Designing an antibody Fv against a Cro/CI family regulator

How does an antibody hold a surface where small alanines, exposed backbone and a few greasy side chains lie among charged residues? That is the problem posed by this largely helical site on a Cro/CI family transcriptional regulator from Pseudomonadota. All structures here are computer models, and all binding outcomes are predictions drawn from them.

Target: MNEAINSAATAAGGQSALARLLGIKPPTVNQWVKGTRAVPARFCPDIEAATGVPCEELRPDVNWAVLRGGRGVGHD

Starting Fv: VH: QVQLQESGPGLVKPSQTLSLTCSFSGFSLSSKYSLWGWIRQPSGKGLEWLAYIQYVDLKVYNPSLKSRLTISKDTSKNQVSLKITSVTAADTAVYFCARGGGNYFDYWGQGTLVTVSS VL: DIQMTQSTSSLSASVGDRVTITCRASQRISKMLAWYQQKPGKAVKLLIYYASTLQSGVPSRFSGSGSGTDYTLTISSLQQEDFATYFCQQNYNQPWTFGQGTKLEIK

Predicted starting complex, target first:
């Protein structure tokens, strides 16, 4: 189970609500939560923007420093 | 520069409908994943979240007030509105609009006082 | 609903003090917690989100920590402008709820 994406889904109001926010189908979010598929790195900024769960928690194996400008975190 | 401004009636009689408008500048209501919400604070009390609306028109209401609340947005005017029906003295509060992303509110208005009184 | 409890309603301190404000959730909230500062006549200001991430433009003397149900806001060296009321908010599950607030007063 991927706890970070599960928390994101809960914060959005459930897996179906998160899927709606992202413009994707609920089975895709379910696969991420169960851990049968990794959260794609390209979705992490969108998930963070939608739910507040950081990219670093969603995909800790990815270098997010470029997204952060090398320092500090802004949402816009 | 991001700015939010609440507009409301100041005084409302019991049983009437309270209407509030929030005008935004410095960002767009259509910004992806943004949300806009209403929070109130009765005098000397804590903050109570009322509702928010997402950029995809997903609306969420505080369940304790849900039957009396309506939130809407007008993207062409950069405005978000809240209506509260059947008001009582318990609805007297300072009402804040706020903008957020990630389910927390990073920009708030200064608030507008609404008093419900005969 | 998730209840957020700030056990201290009022706290007195002096400029230069280290101050800690606590917040407890009625269930685990997976660090989905924000801290806000409220001063009379001013817009509410977001200080910290995701329990420990400092909002842009907020002085580094503010920090947040915690996990599970127990969270804290720390001001490492209190300044004159920090006297205010501080609220926590969970954004883990709807409806989003706030703590009752902790008023930080000058001693």
């Amino acid at each position: 189970m991927n706890e970070a994406i599960n928390s994101a889904a809960t914060a959005a109001g459930g897996q179906s609500a998160l899927a709606r926010l992202l413009g994707i189908k609920p089975p895709t979010v379910n696969q991420w939560v169960k851990g049968t598929r990794a959260v794609p790195a390209r979705f992490c900024p969108d998930i963070e923007a939608a739910t507040g769960v950081p990219c670093e928690e969603l995909r800790p194996d990815v270098n997010w420093a470029v997204l952060r400008g090398g320092r500090g975190v802004g949402h816009d | 520069q991001v700015q939010l401004q609440e507009s409301g009636p100041g005084l409302v009689k019991p049983s009437q409908t309270l209407s509030l408008t929030c005008s935004f500048s410095g960002f767009s209501l259509s910004s992806k994943y943004s949300l806009w919400g209403w929070i109130r604070q009765p005098s000397g009390k804590g903050l109570e979240w009322l509702a928010y609306i997402q950029y995809v028109d997903l609306k969420v209401y505080n369940p304790s007030l849900k039957s009396r609340l309506t939130i809407s947005k007008d993207t062409s005017k950069n405005q978000v509105s809240l209506k509260i029906t059947s008001v009582t003295a318990a609805d007297t509060a300072v009402y804040f609009c706020a903008r957020g992303g990630g389910n927390y509110f990073d920009y708030w208005g200064q608030g507008t006082l609404v008093t419900v009184s005969s | 609903d998730i209840q957020m409890t700030q056990s201290t309603s009022s706290l007195s301190a002096s400029v230069g003090d280290r101050v800690t404000i606590t917040c407890r959730a009625s269930q685990r909230i997976s660090k989905m917690l924000a801290w806000y500062q409220q001063k009379p006549g001013k817009a509410v200001k977001l200080l910290i989100y995701y329990a420990s991430t400092l909002q842009s433009g907020v002085p580094s003397r503010f920090s947040g920590s915690g996990s599970g149900t127990d969270y804290t806001l720390t001001i490492s060296s209190l300044q004159q402008e920090d006297f205010a009321t501080y609220f926590c908010q969970q954004n883990y599950n709807q409806p989003w709820t706030f703590g009752q607030g902790t008023k930080l007063e000058i001693k």

Residues are numbered sequentially along each chain, not by an antibody scheme. Each mutant is compared with its parent, the best design so far.

1. What happens when heavy-chain L58F is paired with light-chain K31Y? The mutant is a far poorer predicted binder, and the parent stays. The original CDR-H2 leucine only grazes target R20, and the CDR-L1 lysine only grazes target E57. The mutant cannot be placed reliably on the target, so contacts cannot explain the loss.

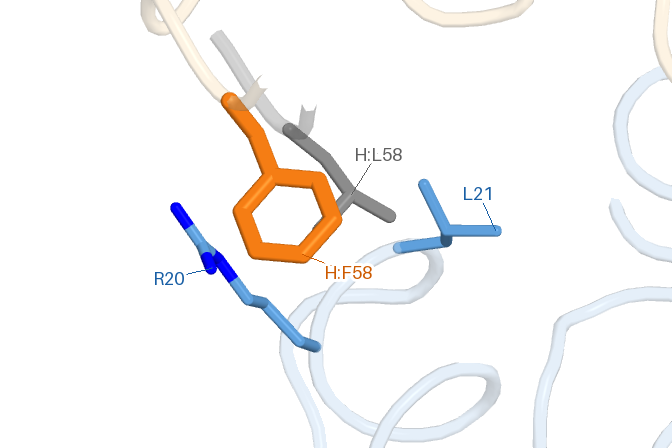
Heavy-chain L58F is overlaid on the parent's pose near target R20 and L21, with the old side chain gray, the new one orange and target residues blue. Throughout, dashed lines are the polar contacts of just the one model drawn; some don't hold up in repeat predictions, and the text doesn't count them.

2. How do heavy-chain R99H and light-chain S56R fare together? Predicted binding hardly moves, and neither is kept. Position 99 in CDR-H3 makes no lasting contact with either side chain, while position 56 in CDR-L2 loses a faint touch on target V73. Heavy-chain G102 and Y104 gain contacts with target G52, to no evident benefit.

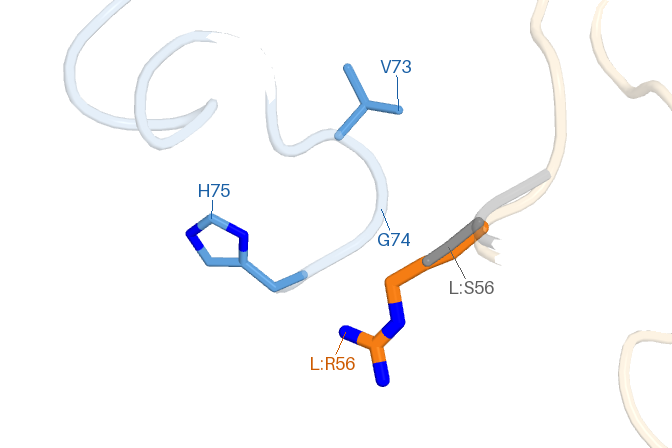
Light-chain S56R is shown with target V73, G74 and H75.

3. What does light-chain N93S do in CDR-L3? The modelled interaction stays about as strong, and the parent is retained. Asparagine rests against target T10 and the shorter serine does not, which suggests that this contact is worth little.

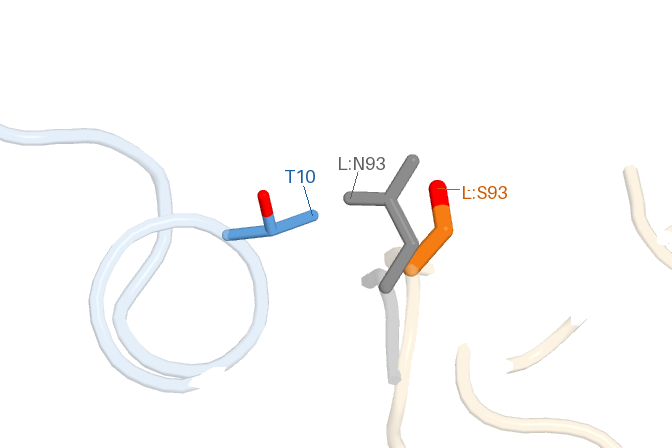
Light-chain N93S is shown with target T10.

4. What about heavy-chain G102Y with light-chain N93H? The mutant is a comparable predicted binder and is set aside. The CDR-H3 tyrosine keeps glycine's backbone hydrogen bond to target A49 and adds packing against E48, A49 and G52, while the histidine only brushes target T10. There is apparently room for a ring, but more contact need not mean stronger predicted binding.

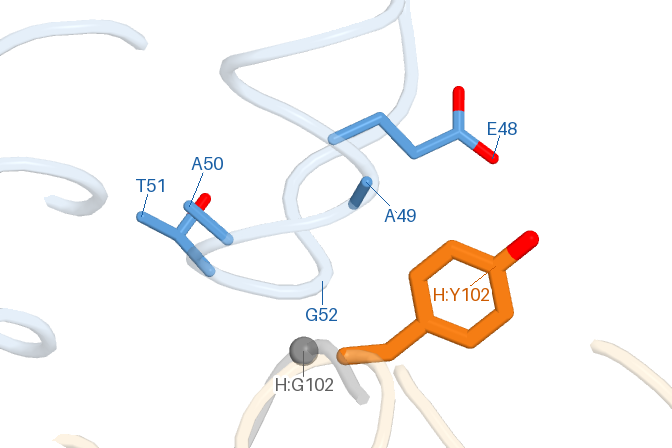
Heavy-chain G102Y appears beside target residues E48 through G52.

5. Does light-chain T53L make a difference? The modelled interaction gets stronger, and this mutant becomes the parent. The CDR-L2 threonine has no stable contact, whereas leucine lies against target P54. Covering the nonpolar proline ring with a longer hydrophobic side chain probably explains the gain, though heavy-chain Y55 also picks up packing against target L21.

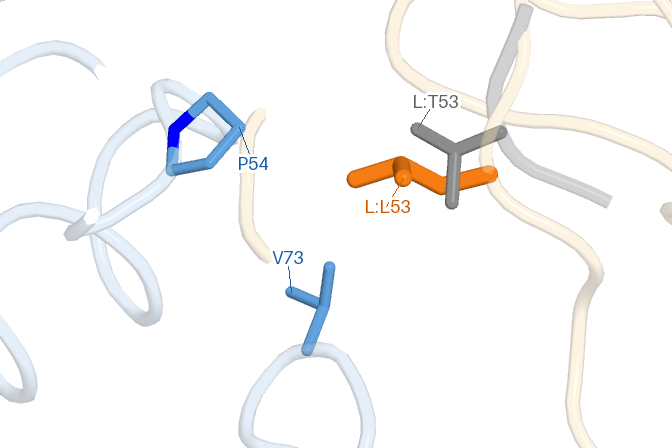
Light-chain T53L is shown with target P54 and V73.

6. What follows from heavy-chain D57I in CDR-H2? It gives a far poorer predicted binder and is dropped. Aspartate scarcely reaches target R20, and isoleucine makes no lasting contact. The larger changes are next door: heavy-chain Y55 loses its hydrogen bond and packing with target L21, and heavy-chain V56 loses its backbone hydrogen bond to target R20. The aspartate may support the loop shape that these neighbours need.

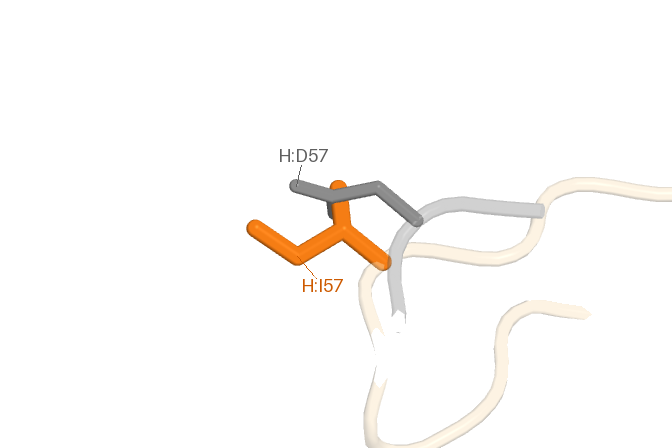
Heavy-chain D57I is shown with no target residue near enough to draw.

7. How does CDR-L1 respond to light-chain K31Y and M32L? The modelled interaction gets much weaker, so the parent stands. Methionine fits against target S7, A11 and V53, which the branched leucine only skims, and tyrosine loses lysine's slight contact with target E57. The pose shifts, and heavy-chain Y55 and V56 lose their hold on target L21 and R20. Either substitution, or both, could be responsible.

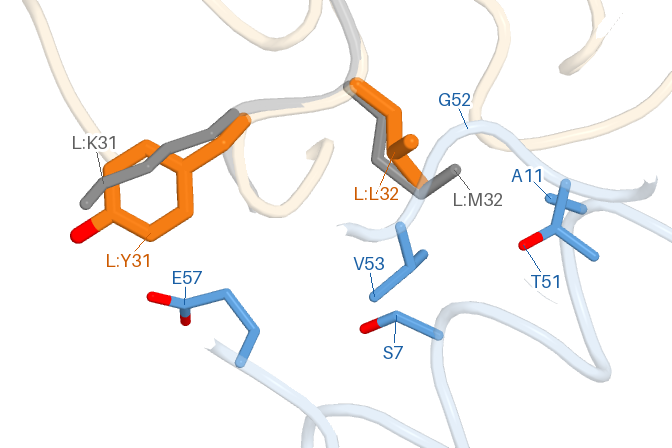
Light-chain M32L and K31Y appear with target S7, A11, V53 and E57, among others.

8. What comes of heavy-chain G101R plus light-chain Y49R? The mutant is a better predicted binder, and both substitutions carry forward. Where the CDR-H3 glycine only grazes target A49, arginine forms a salt bridge with target D76 and a hydrogen bond to the backbone of H75. The light-chain framework position trades a faint contact with target G72 for packing against V73, although its new charge lies near target R68. Pairing with the acidic tail may help, but neither arginine is tested alone.

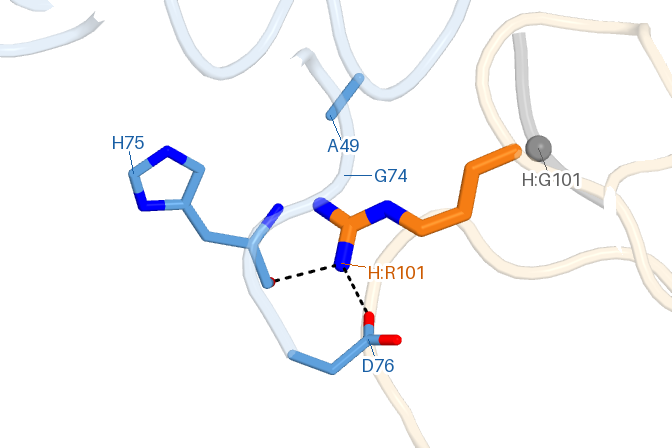
Heavy-chain G101R is shown with target A49, G74, H75 and D76.

9. Where do light-chain Y92H and W96T lead? The modelled interaction gets stronger, making this CDR-L3 mutant the parent. Histidine keeps the backbone hydrogen bond to target A11 but gives up tyrosine's packing against S7 and T10. Position 96 has no steady contact before or after. Nearby, light-chain N93 leaves target T10, while light-chain Q94 gains a hydrogen bond to the backbone of target A12. The smaller side chains may let the loop settle differently, though their effects cannot be separated.

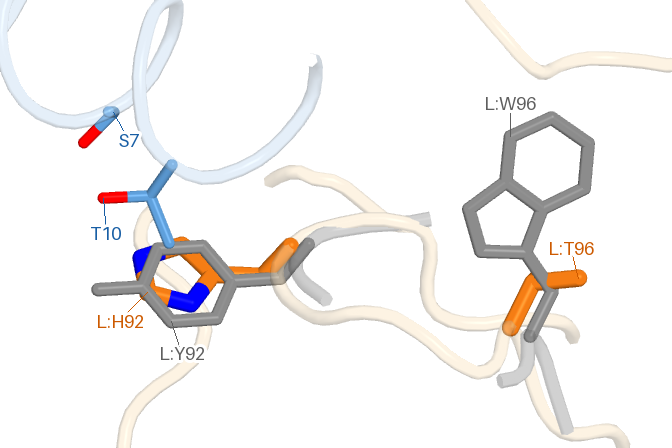
Light-chain Y92H and W96T are shown with target S7 and T10.

10. What is the effect of light-chain S30D? The result is a poorer predicted binder, and serine stays. This CDR-L1 position goes from barely meeting target S7 to hydrogen bonding with it, so the contacts do not explain the decline. Stripping water from a carboxylate may cost more than the bond repays.

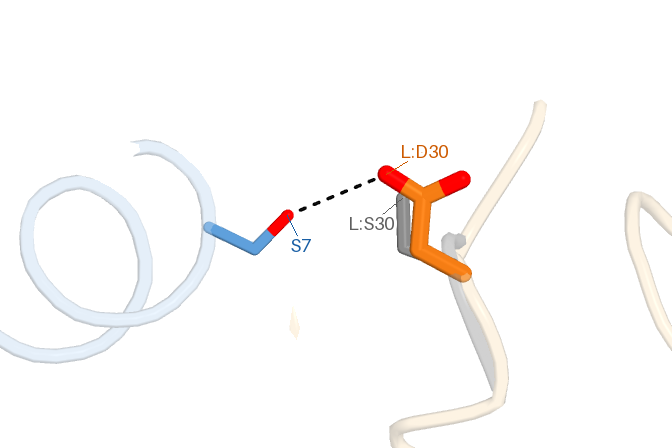
Light-chain S30D appears beside target S7.

11. How about heavy-chain V56W together with light-chain Q94L? Predicted binding gets much weaker, and both are discarded. The CDR-H2 tryptophan lies against target R20 and L21 but lacks valine's backbone hydrogen bond to R20. In CDR-L3, leucine cannot replace glutamine's bond to target A12. Heavy-chain Y33 also loses target L22, and heavy-chain Q54 and Y55 lose contacts with target L21. Crowding and lost hydrogen bonds are both plausible causes.

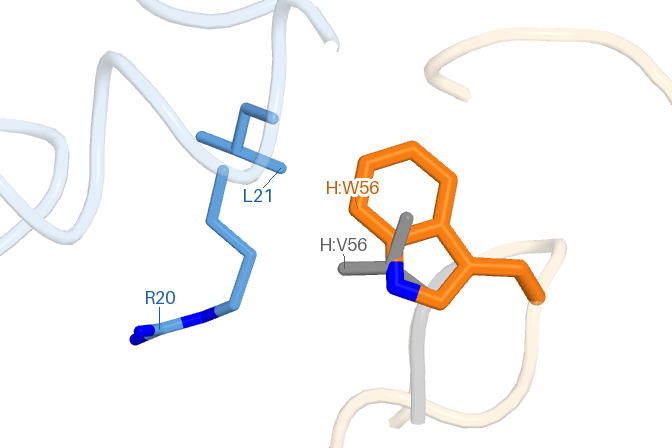
Heavy-chain V56W is shown with target R20 and L21.

12. Does removing a hydroxyl through heavy-chain Y33F matter? Predicted binding is essentially unchanged, and tyrosine is retained. The CDR-H1 ring still covers target D46, A49 and A50, although it loses L22, and light-chain L53 slips off target P54. The hydroxyl seems dispensable.

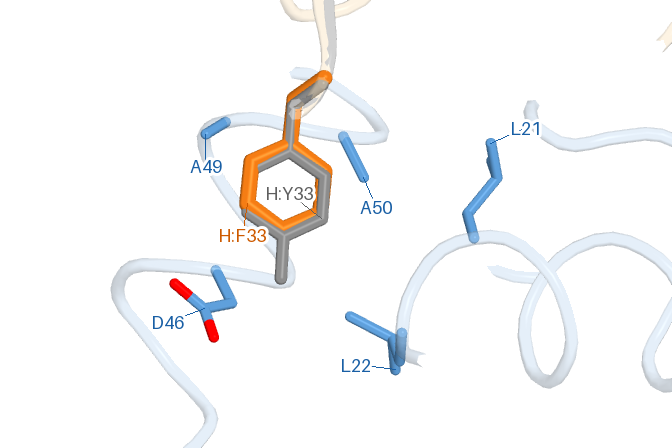
Heavy-chain Y33F is shown among target L21, L22, D46, A49 and A50.

13. What if heavy-chain Y104T accompanies the light-chain reversion H92Y? The modelled interaction holds about level, and the parent remains. Threonine in CDR-H3 loses the packing against target G52, and the restored CDR-L3 tyrosine lacks the backbone bond to target A11. Gains elsewhere may compensate: heavy-chain Y33 hydrogen bonds to target D46, and light-chain N93 returns to target T10.

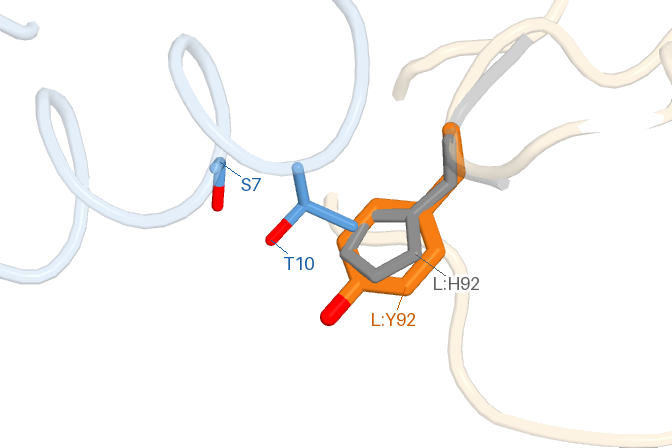
Light-chain H92Y appears with target S7 and T10.

14. What do heavy-chain Y33I and L58Q do together? They make a poorer predicted binder and are not kept. Isoleucine holds target A49 and A50 but misses L22 and D46. Glutamine replaces leucine's packing against target R20 with a hydrogen bond, while heavy-chain V56 loses its own bond to that arginine. Since phenylalanine is tolerated at position 33, losing the ring may matter, but L58Q could also be the cause.

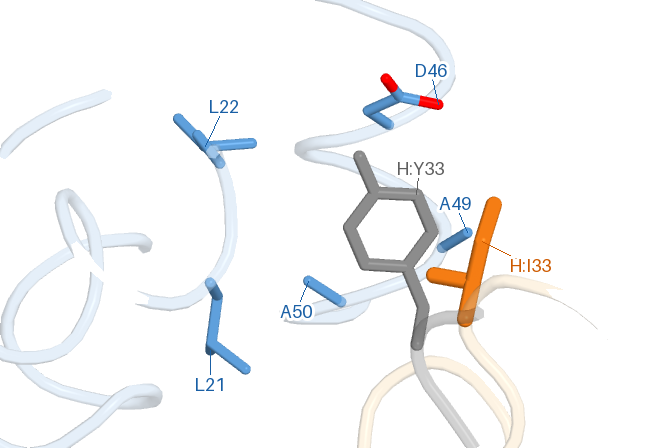
Heavy-chain Y33I is shown among target L21, L22, D46, A49 and A50.

15. How does light-chain M32V fare? The modelled interaction gets weaker, and methionine stays. Valine loses the CDR-L1 packing against target S7, A11 and V53, and light-chain Q94 loses its bond to target A12. As leucine also fits this patch loosely, methionine's length and flexibility probably matter more than hydrophobicity alone.

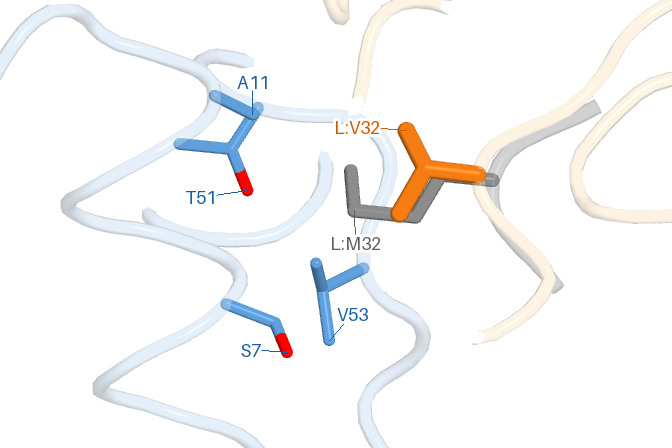
Light-chain M32V is shown with target S7, A11, T51 and V53.

The best design overall is mutant 9, a far better predicted binder than the start, with a confidently modelled interface. It carries heavy-chain G101R and light-chain Y49R, T53L, Y92H and W96T.

Final Fv: VH: QVQLQESGPGLVKPSQTLSLTCSFSGFSLSSKYSLWGWIRQPSGKGLEWLAYIQYVDLKVYNPSLKSRLTISKDTSKNQVSLKITSVTAADTAVYFCARGRGNYFDYWGQGTLVTVSS VL: DIQMTQSTSSLSASVGDRVTITCRASQRISKMLAWYQQKPGKAVKLLIRYASLLQSGVPSRFSGSGSGTDYTLTISSLQQEDFATYFCQQNHNQPTTFGQGTKLEIK

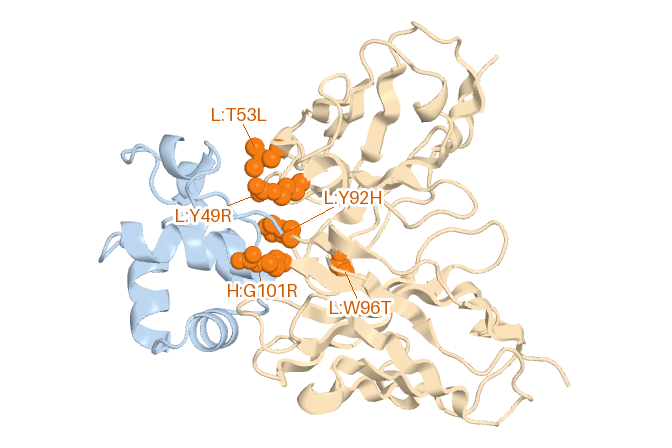
The final complex has the target in pale blue and the binder in pale orange, with side chains that differ from the start as orange spheres.

What, then, does this target want? In the light chain, the predictions favor nonpolar side chains with enough reach: methionine at 32 against target S7, A11 and V53, and leucine at 53 against target P54. In the heavy chain, they appear to favor an aromatic ring at 33 over target D46, A49 and A50, and an undisturbed CDR-H2, including D57, beside target R20 and L21.

Hydrogen bonds to the target's backbone complete the modelled interface: heavy-chain Y55, G102 and N103 reach target L21, A49 and A11 respectively, and light-chain H92 and Q94 reach target A11 and A12. Smaller residues at light-chain 92 and 96 are favored as a pair, as are arginines at heavy-chain 101 and light-chain 49. How the arginines help is uncertain, because the final model shows light-chain R49 in a salt bridge with target E48, while the bridge to target D76 does not reappear.

The predictions argue against branched replacements for light-chain M32, aspartate at light-chain 30 and isoleucine at heavy-chain 57. Heavy-chain V56W and L58F and light-chain K31Y and Q94L are also suspect, though each is seen only in combination.